# Minibinder design against a DinB superfamily protein

The binder covers a surface of the target where helices bearing histidines and tyrosines are bordered by loops with charged side chains and exposed backbone. The target is a DinB superfamily protein, possibly a single domain of it, and the binder is a 66-residue, three-helix minibinder. All structures and binding effects described here are computed predictions, not laboratory measurements.

Target sequence: MAFLSWDENHPEPTEYNDYYGGYISLVTEPNVIQMLIQQGQKVHTYLQRLSPEQADYRYAEGKWSVREMIGHLIDTERIMAYRALSIARGERQSLPGYDQDAYVEHAGFGDRSLKSLSTEYDAQRNANVSLFNSFSDEQTRRTGTANDAALSVRAVVHIIAGHERHHLNILREKYGIETGSV

Starting binder: DENREKAAELIALLLEKVERAVERGDRDLAERALRVYERALERYEAGDVDDDQSIDGAILFLGAAR

Predicted structure:
């Protein structure tokens, strides 16, 4: 299978800054690529079943709608996948910061249909799974520098998966949305 | 309050990033870091220290070198 090189490939704590630990610890699967595929299929199904009322729901004033939360997942995966690509390709220079609030503010996700968001989500996930499976074992352990600390390719991929799970848990717990077994 | 303590720690790190950017003359980074810091501080003072926007936003910005 194309993603067997990712079996038991969890990053060591020295490969990432401590504040990422909450995301990475949510990845309990032995193969993070299999998690990304399975979790992505559940998100796809969830997006097909989401009513317009659910998509525009906010659990409190000032909080994102479900539609905006999905857009945030798409944007974060794109930015983090770029980091994984860059490190794996030998980039040594600093990578730009990501202001998630500014991105959601400027994105206009409320004007995007759920079909449009689902199409982008699926296309991106498929492209990233292909990209990550192209990395050799050595490349997954390759590190770049972020905020004067090491950040490995495999840590970045685990952050993508765990950060998504984090928000899927929030959708279930605070928005009352069935997101499956995440 | 675990979220409030975590937010305070992240806000301190954001301020350090602002200060270092200013010291290095990195105007672009200083301006971006300051905006993120000020927003995080406003949320903290308002008691809005949730995991989905306040803490998440700080972590995602701090993870960048620039």
């Amino acid at each position: 299978m194309a993603f067997l090189s990712w079996d038991e490939n969890h990053p060591e704590p020295t490969e990432y800054n401590d504040y990422y630990g909450g995301y990475i610890s949510l990845v309990t699967e032995p193969n993070v690529i299999q998690m990304l595929i399975q979790q992505g299929q559940k998100v796809h199904t969830y997006l097909q079943r989401l009513s317009p009322e659910q998509a525009d729901y906010r659990y409190a004033e000032g909080k994102w709608s479900v539609r905006e939360m999905i857009g945030h997942l798409i944007d974060t995966e794109r930015i983090m996948a770029y980091r994984a690509l860059s490190i794996a390709r030998g980039e040594r220079q600093s990578l730009p910061g990501y202001d998630q609030d500014a991105y959601v503010e400027h994105a206009g996700f409320g004007d995007r249909s759920l079909k449009s968001l689902s199409t982008e989500y699926d296309a991106q996930r498929n492209a990233n799974v292909s990209l990550f499976n192209s990395f050799s074992d050595e490349q997954t352990r390759r590190t770049g520098t972020a905020n004067d600390a090491a950040l490995s390719v495999r840590a970045v991929v685990h952050i993508i998966a765990g950060h998504e799970r984090h928000h899927l848990n929030i959708l279930r717990e605070k928005y009352g949305i069935e997101t499956g077994s995440v | 309050d675990e979220n409030r303590e975590k937010a305070a720690e992240l806000i301190a790190l954001l301020l350090e990033k602002v200060e270092r950017a200013v010291e290095r003359g990195d105007r672009d980074l200083a301006e971006r870091a300051l905006r993120v810091y000020e927003r995080a501080l406003e949320r903290y003072e308002a008691g809005d220290v949730d995991d989905d926007q306040s803490i998440d936003g700080a972590i995602l910005f701090l993870g960048a070198a620039r």

Binder helix 3 lies along the histidines and tyrosines, while helices 1 and 2 reach the surrounding loops. Mutations are always in the binder. Each trial is compared with the baseline, the best design so far.

Trial 1. The binder bearing R20Y/D56S is predicted to engage the target less tightly than the baseline does. D56 in helix 3 hydrogen-bonds to target Y23, H72, Q100, H163 and H167, but the shorter serine misses the histidines. In helix 1, Y20 gives up the arginine's salt bridge to target D148. Either loss could be responsible.

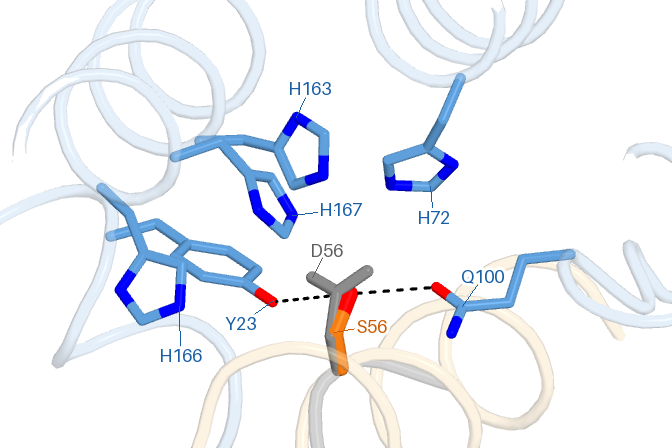
D56S near target H72, H163 and H167, with the old side chain gray, the new one orange and target residues blue. These views use one predicted model apiece and draw its polar contacts as dashes; the discussion ignores those that don't recur across predictions.

Trial 2. Introducing L60M/A65L is expected to leave binding about intact. L60 in helix 3 rests against target T76, Y98 and Q100, and flexible methionine trades Q100 for Y23 and H163 while keeping the site hydrophobic. In the binder's tail, residue 65 shifts from target S94 to L95. The baseline stays.

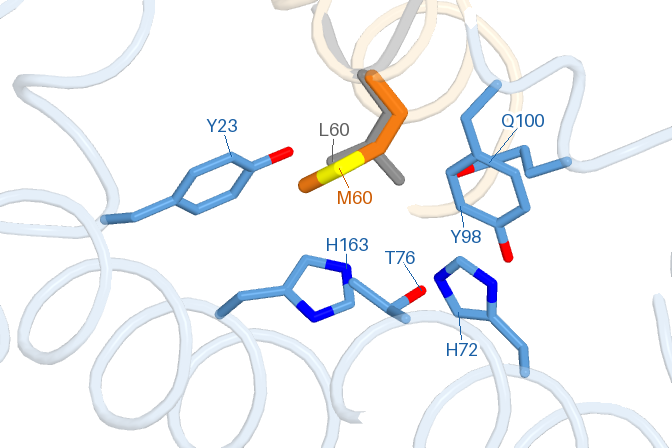
L60M with target Y23, T76, Y98 and H163.

Trial 3. With L10V/L60I applied, predicted binding is reduced. V10 in helix 1 loses leucine's faint contact with target Y19, and I60 keeps only Y98. Isoleucine branches close to the backbone, which may fit this site poorly.

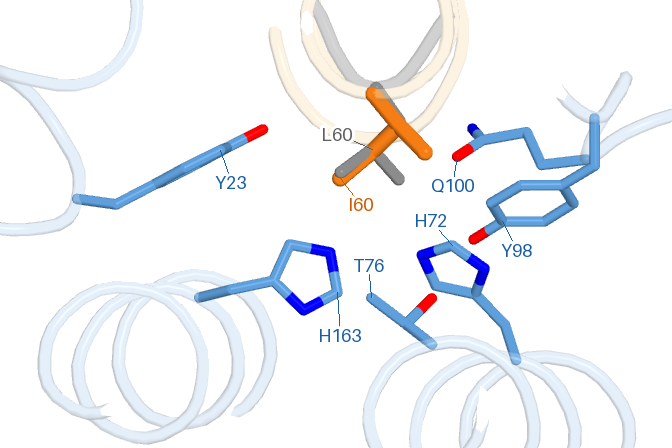
L60I with target T76, Y98 and Q100.

Trial 4. R32Q/A64S seems, in the model, to help binding. R32 in helix 2 only grazes target G97, whereas glutamine lies against it and hydrogen-bonds to its backbone. At the end of helix 3, S64 keeps alanine's G97 contact, bonds to the backbone of target Y98 and uses its own backbone to bond to R83. Both plausibly help by satisfying exposed polar groups, and this pair becomes the baseline.

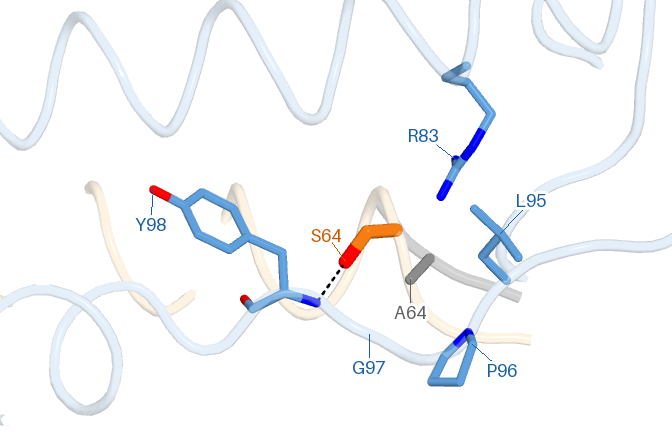
A64S with target R83, G97 and Y98.

Trial 5. The modelled interaction of the D52Y/L60V variant loses much strength against the baseline. It has no reliable placement on the target, so its contacts cannot be read. Bulky tyrosine replaces a helix 3 aspartate that bonds to target Y59 and touches I170, and valine may underfill the leucine's site.

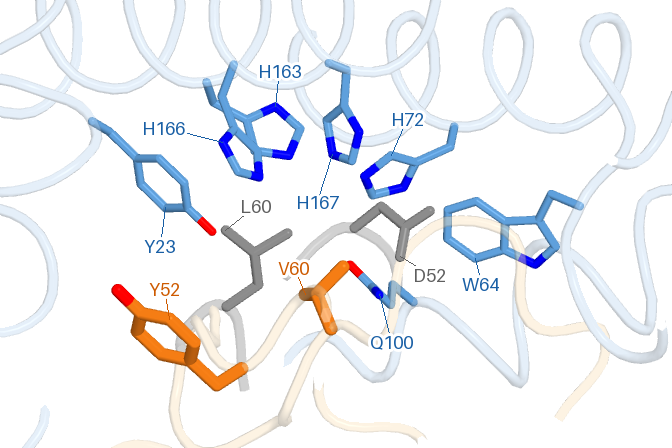
L60V and D52Y laid onto the earlier design's pose, near target Y23, W64 and H167.

Trial 6. Predicted binding after D48E/Q53M is about unchanged. In the loop before helix 3, E48 loses the aspartate's salt bridge to target K63. M53 still lies against target K63 and W64 but lacks glutamine's bond to the W64 backbone. A new salt bridge from binder R39 to target E105 may compensate. The baseline stays.

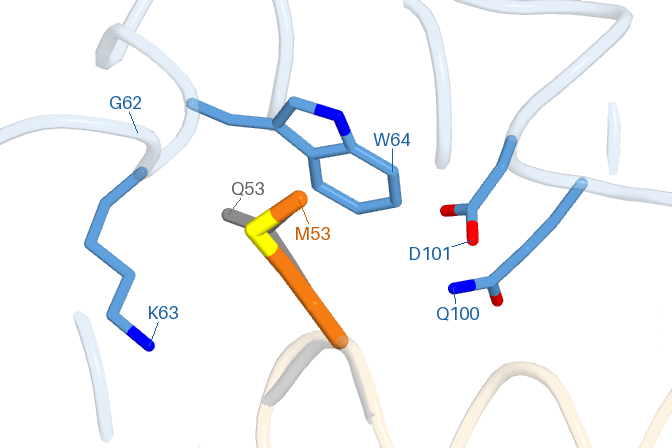
Q53M with target K63, W64 and Q100.

Trial 7. The binder bearing Q53Y/I59M is predicted to engage the target far less tightly than the baseline does. Y53 keeps the W64 bond and reaches on to target M69 and H167, but binder D50 and D51 lose bonds to K63 and H166, suggesting that the ring displaces their loop. In helix 3, M59 keeps target Y19 and Y23 but drops Y20.

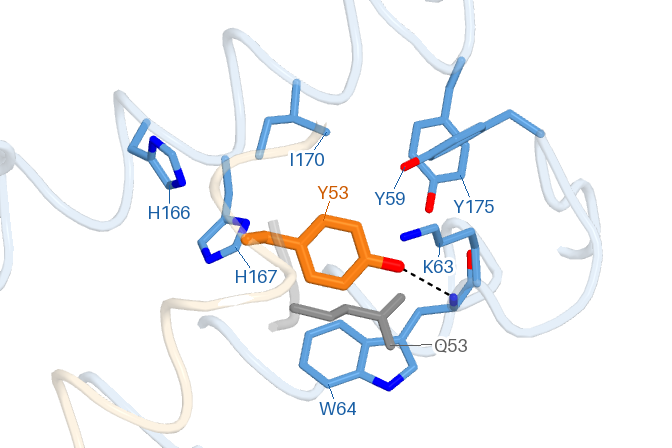
Q53Y with target K63, W64 and H167.

Trial 8. Introducing D56H/L62Y is expected to lower binding sharply. H56 still bonds to the target histidines, but it replaces a negative charge with a bulky ring, which may suit them less well. Y62, late in helix 3, touches target Y19 and N147 but loses the backbone bond that L62 makes to Y19.

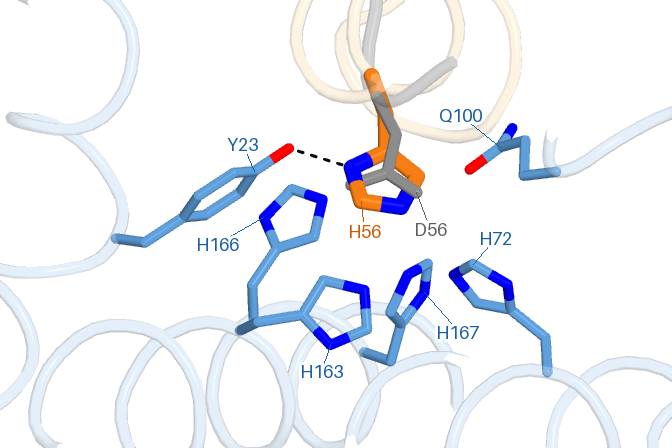
D56H with target Y23, H72, H163 and H167.

Trial 9. With L10Y/D56L applied, predicted binding is reduced. Y10 makes firmer contact with target Y19. L56 sits among the aspartate's partners but cannot hydrogen-bond to them, and leaving these polar groups unsatisfied is the likely cost.

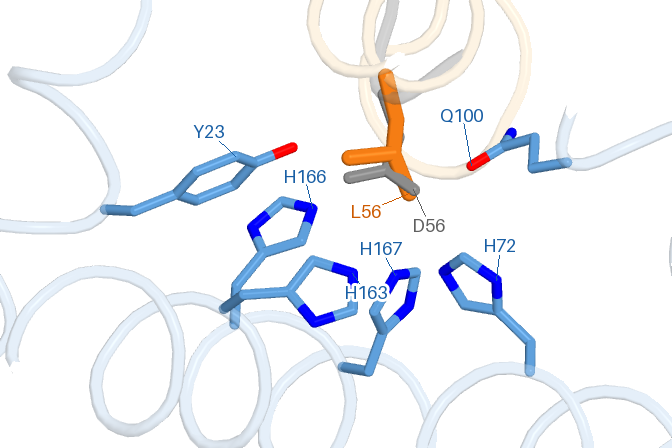
D56L with target Y23, H72, Q100, H163 and H167.

Trial 10. R43A/Q53E seems, in the model, to hurt binding. A43 removes a helix 2 salt bridge to target D101, and binder Q32 and V36 lose contact with G97 and D99. Since E53 keeps glutamine's contacts, a loosened helix 2 is the more visible explanation, though the added negative charge may also matter.

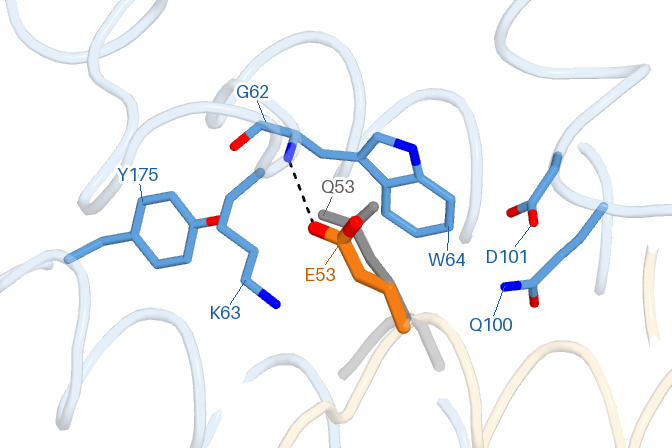
Q53E with target K63, W64, Q100 and D101.

Trial 11. The modelled interaction of the Q32K/L60F variant roughly keeps the strength of the baseline. F60 retains leucine's partners and extends to target Y20, Y23, M80 and I159, so the site appears to have room for a ring. However, K32 loses the G97 bond, and binder D50 and D51 let go of target K63 and H166. These effects may cancel, and the baseline stays.

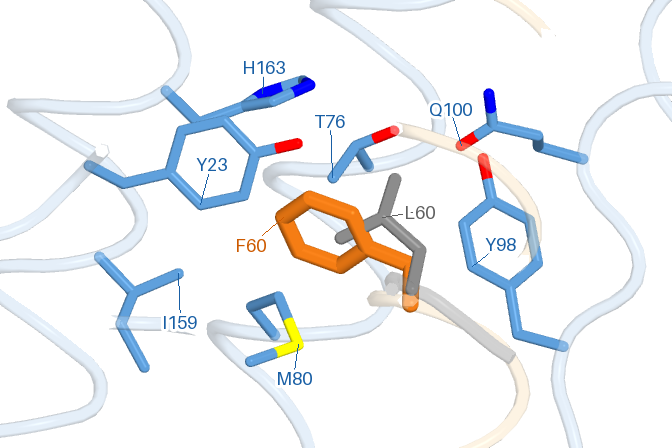
L60F with target Y23, T76, M80, Y98 and I159.

Trial 12. Predicted binding after V36I/D56L is greatly reduced. I36 in helix 2 touches target D99 as valine does, while L56 again forfeits the aspartate's hydrogen bonds. Binder Q32 also leaves G97, perhaps nudged by the larger I36, which could explain a steeper drop than in trial 9.

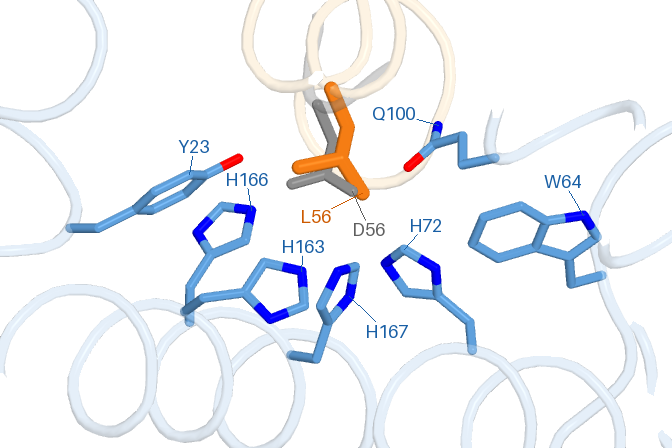
D56L with target Y23, H72, Q100 and H167.

Trial 13. The binder bearing Q32I/L60E is predicted to engage the target far less tightly than the baseline does. I32 has no polar group for the G97 backbone. E60 only brushes target Y98 and Q100, probably because a charge is ill suited to the site leucine fills. Binder S64 also loses its bond to Y98.

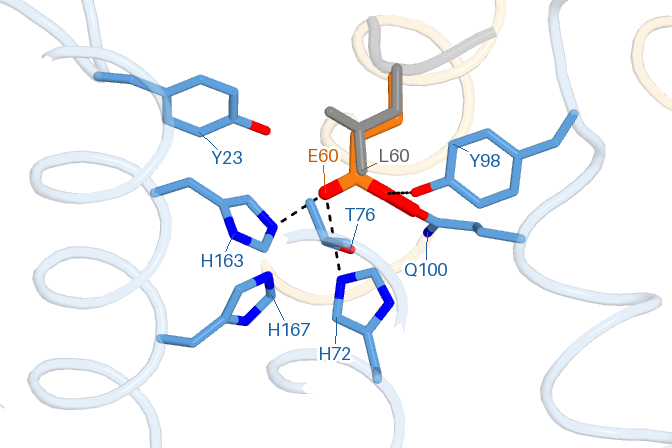
L60E with target T76, Y98, Q100 and H163.

Trial 14. Introducing F61I/R66P is expected to lower binding sharply. I61 in helix 3 touches target G97 and Y98 as phenylalanine does, and the terminal P66 settles against S94. Binder G63 and S64 lose backbone bonds to target Y20 and R83, so either the smaller side chain or the rigid proline may shift the helix end.

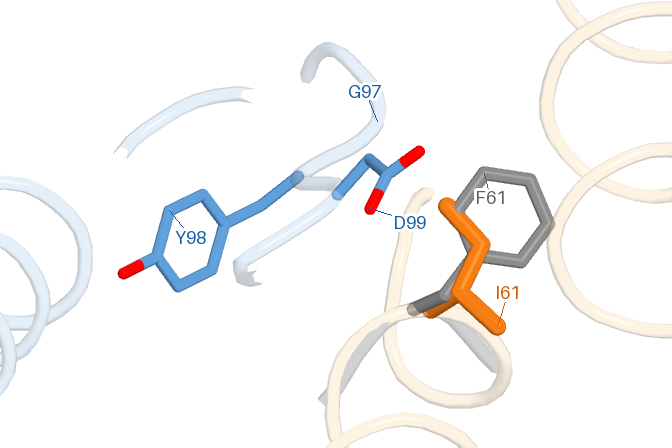
F61I with target G97, Y98 and D99.

Trial 15. With K17Y/L62I applied, predicted binding is reduced. Y17 in helix 1 loses lysine's hydrogen bond to target N147. I62 still touches target Y19, but without the backbone bond. Either missing bond could account for the drop.

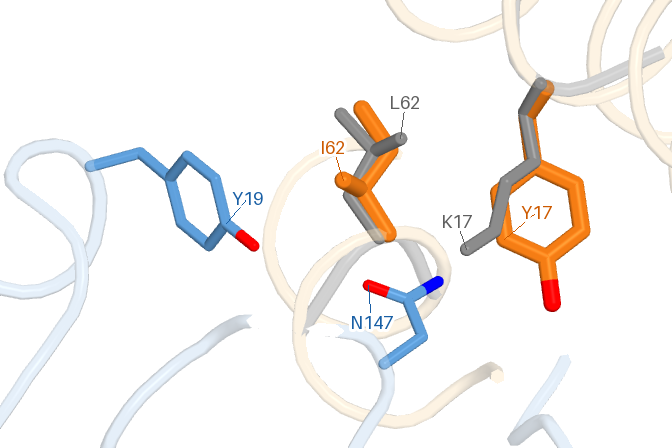
L62I and K17Y with target Y19 and N147.

Trial 16. D48E/L62R seems, in the model, to hurt binding badly. No trustworthy bound arrangement emerges. Because D48E is tolerated alongside Q53M in trial 6, suspicion falls on L62R, which puts a long, charged side chain where leucine meets the ring of target Y19.

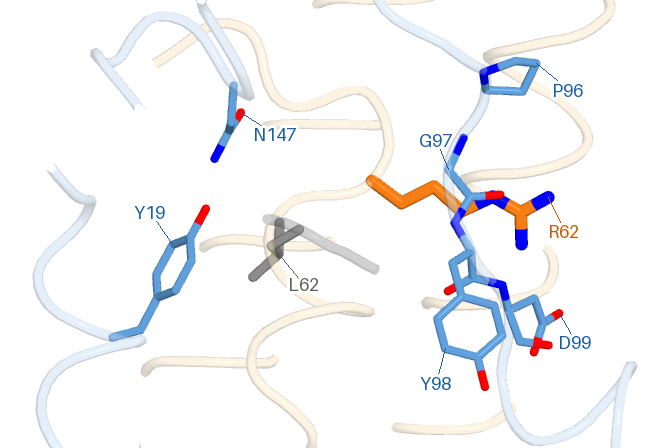
L62R laid onto the earlier design's pose, near target Y19 and N147.

Trial 17. The modelled interaction of the D56E/S64T variant gains strength over the baseline. E56 keeps the charge and the bonds to target Y23, H72, H163 and H167, and its longer chain adds close contact with Y23 and H167. T64 preserves serine's bonds to target R83 and Y98 and now nestles against R83. Either may give a snugger fit, and both enter the baseline.

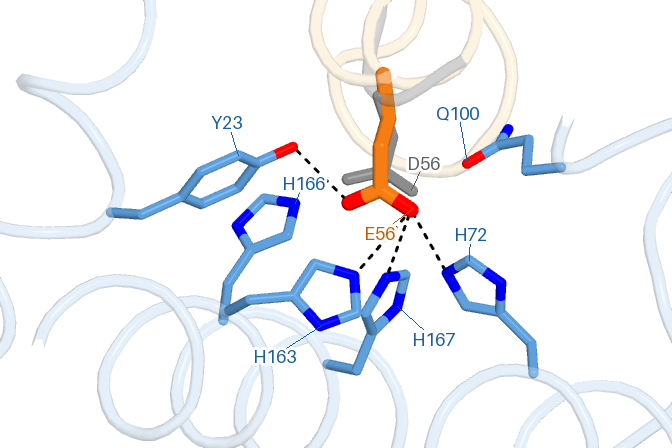
D56E with target Y23, H72, H163 and H167.

Trial 18. Predicted binding after L10D/L60M is greatly reduced. D10 swaps leucine's nonpolar contact with target Y19 for a hydrogen bond, and M60 adds contacts with Y23 and H163. Binder R20 and Q32 lose their holds on target D148 and G97. L60M is tolerated in trial 2, so the charge at position 10 is the likelier cause, although the baseline has since changed.

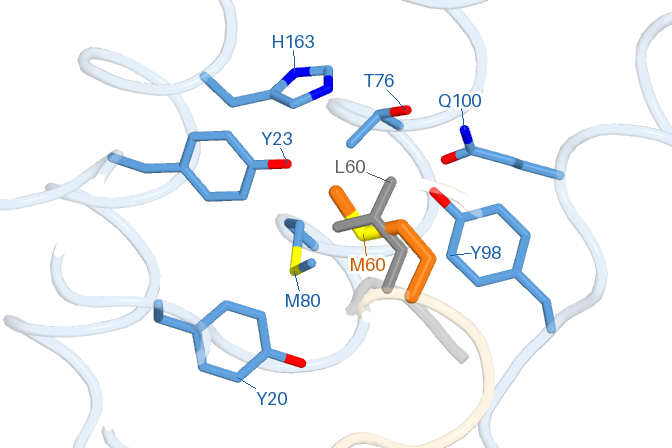
L60M with target Y23, Y98, Q100 and H163.

The best design comes from trial 17 and carries R32Q/D56E/A64T. Its interface is modelled with confidence, and its predicted binding is far better than that of the start.

Final binder: DENREKAAELIALLLEKVERAVERGDRDLAEQALRVYERALERYEAGDVDDDQSIEGAILFLGTAR

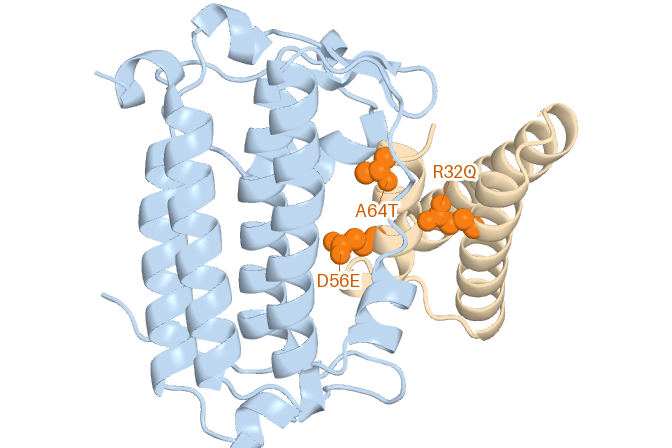
The final complex, with the target pale blue, the binder pale orange and side chains that differ from the start as orange spheres.

## What the predictions favor

Mutations come in pairs, so preferences at single positions are inferences. At the center, the predictions favor an acid at binder position 56, facing target Y23, H72, H163 and H167, with glutamate in the best design. Variants with serine, histidine or leucine there all fare worse. Position 60, beside target Y98, suits leucine and can accept phenylalanine or methionine, while variants with isoleucine, valine or glutamate lose predicted binding.

Along the target's G97–Y98 backbone, the model favors glutamine at binder position 32 and a small hydroxyl side chain at 64, with F61 retained. Target Y19 is best served by the existing hydrophobic L10, L13, I59 and L62. Around the rim, the favored design keeps binder K17 for target N147, R20 for D148, R43 for D101, D52 for Y59 and Q53 for W64.

The predictions argue against charges at binder positions 10, 60 and 62, bulky rings at 52, 53 and 56, and proline in the tail. Extra contacts alone do not ensure better predicted binding, particularly when existing polar bonds are lost in exchange.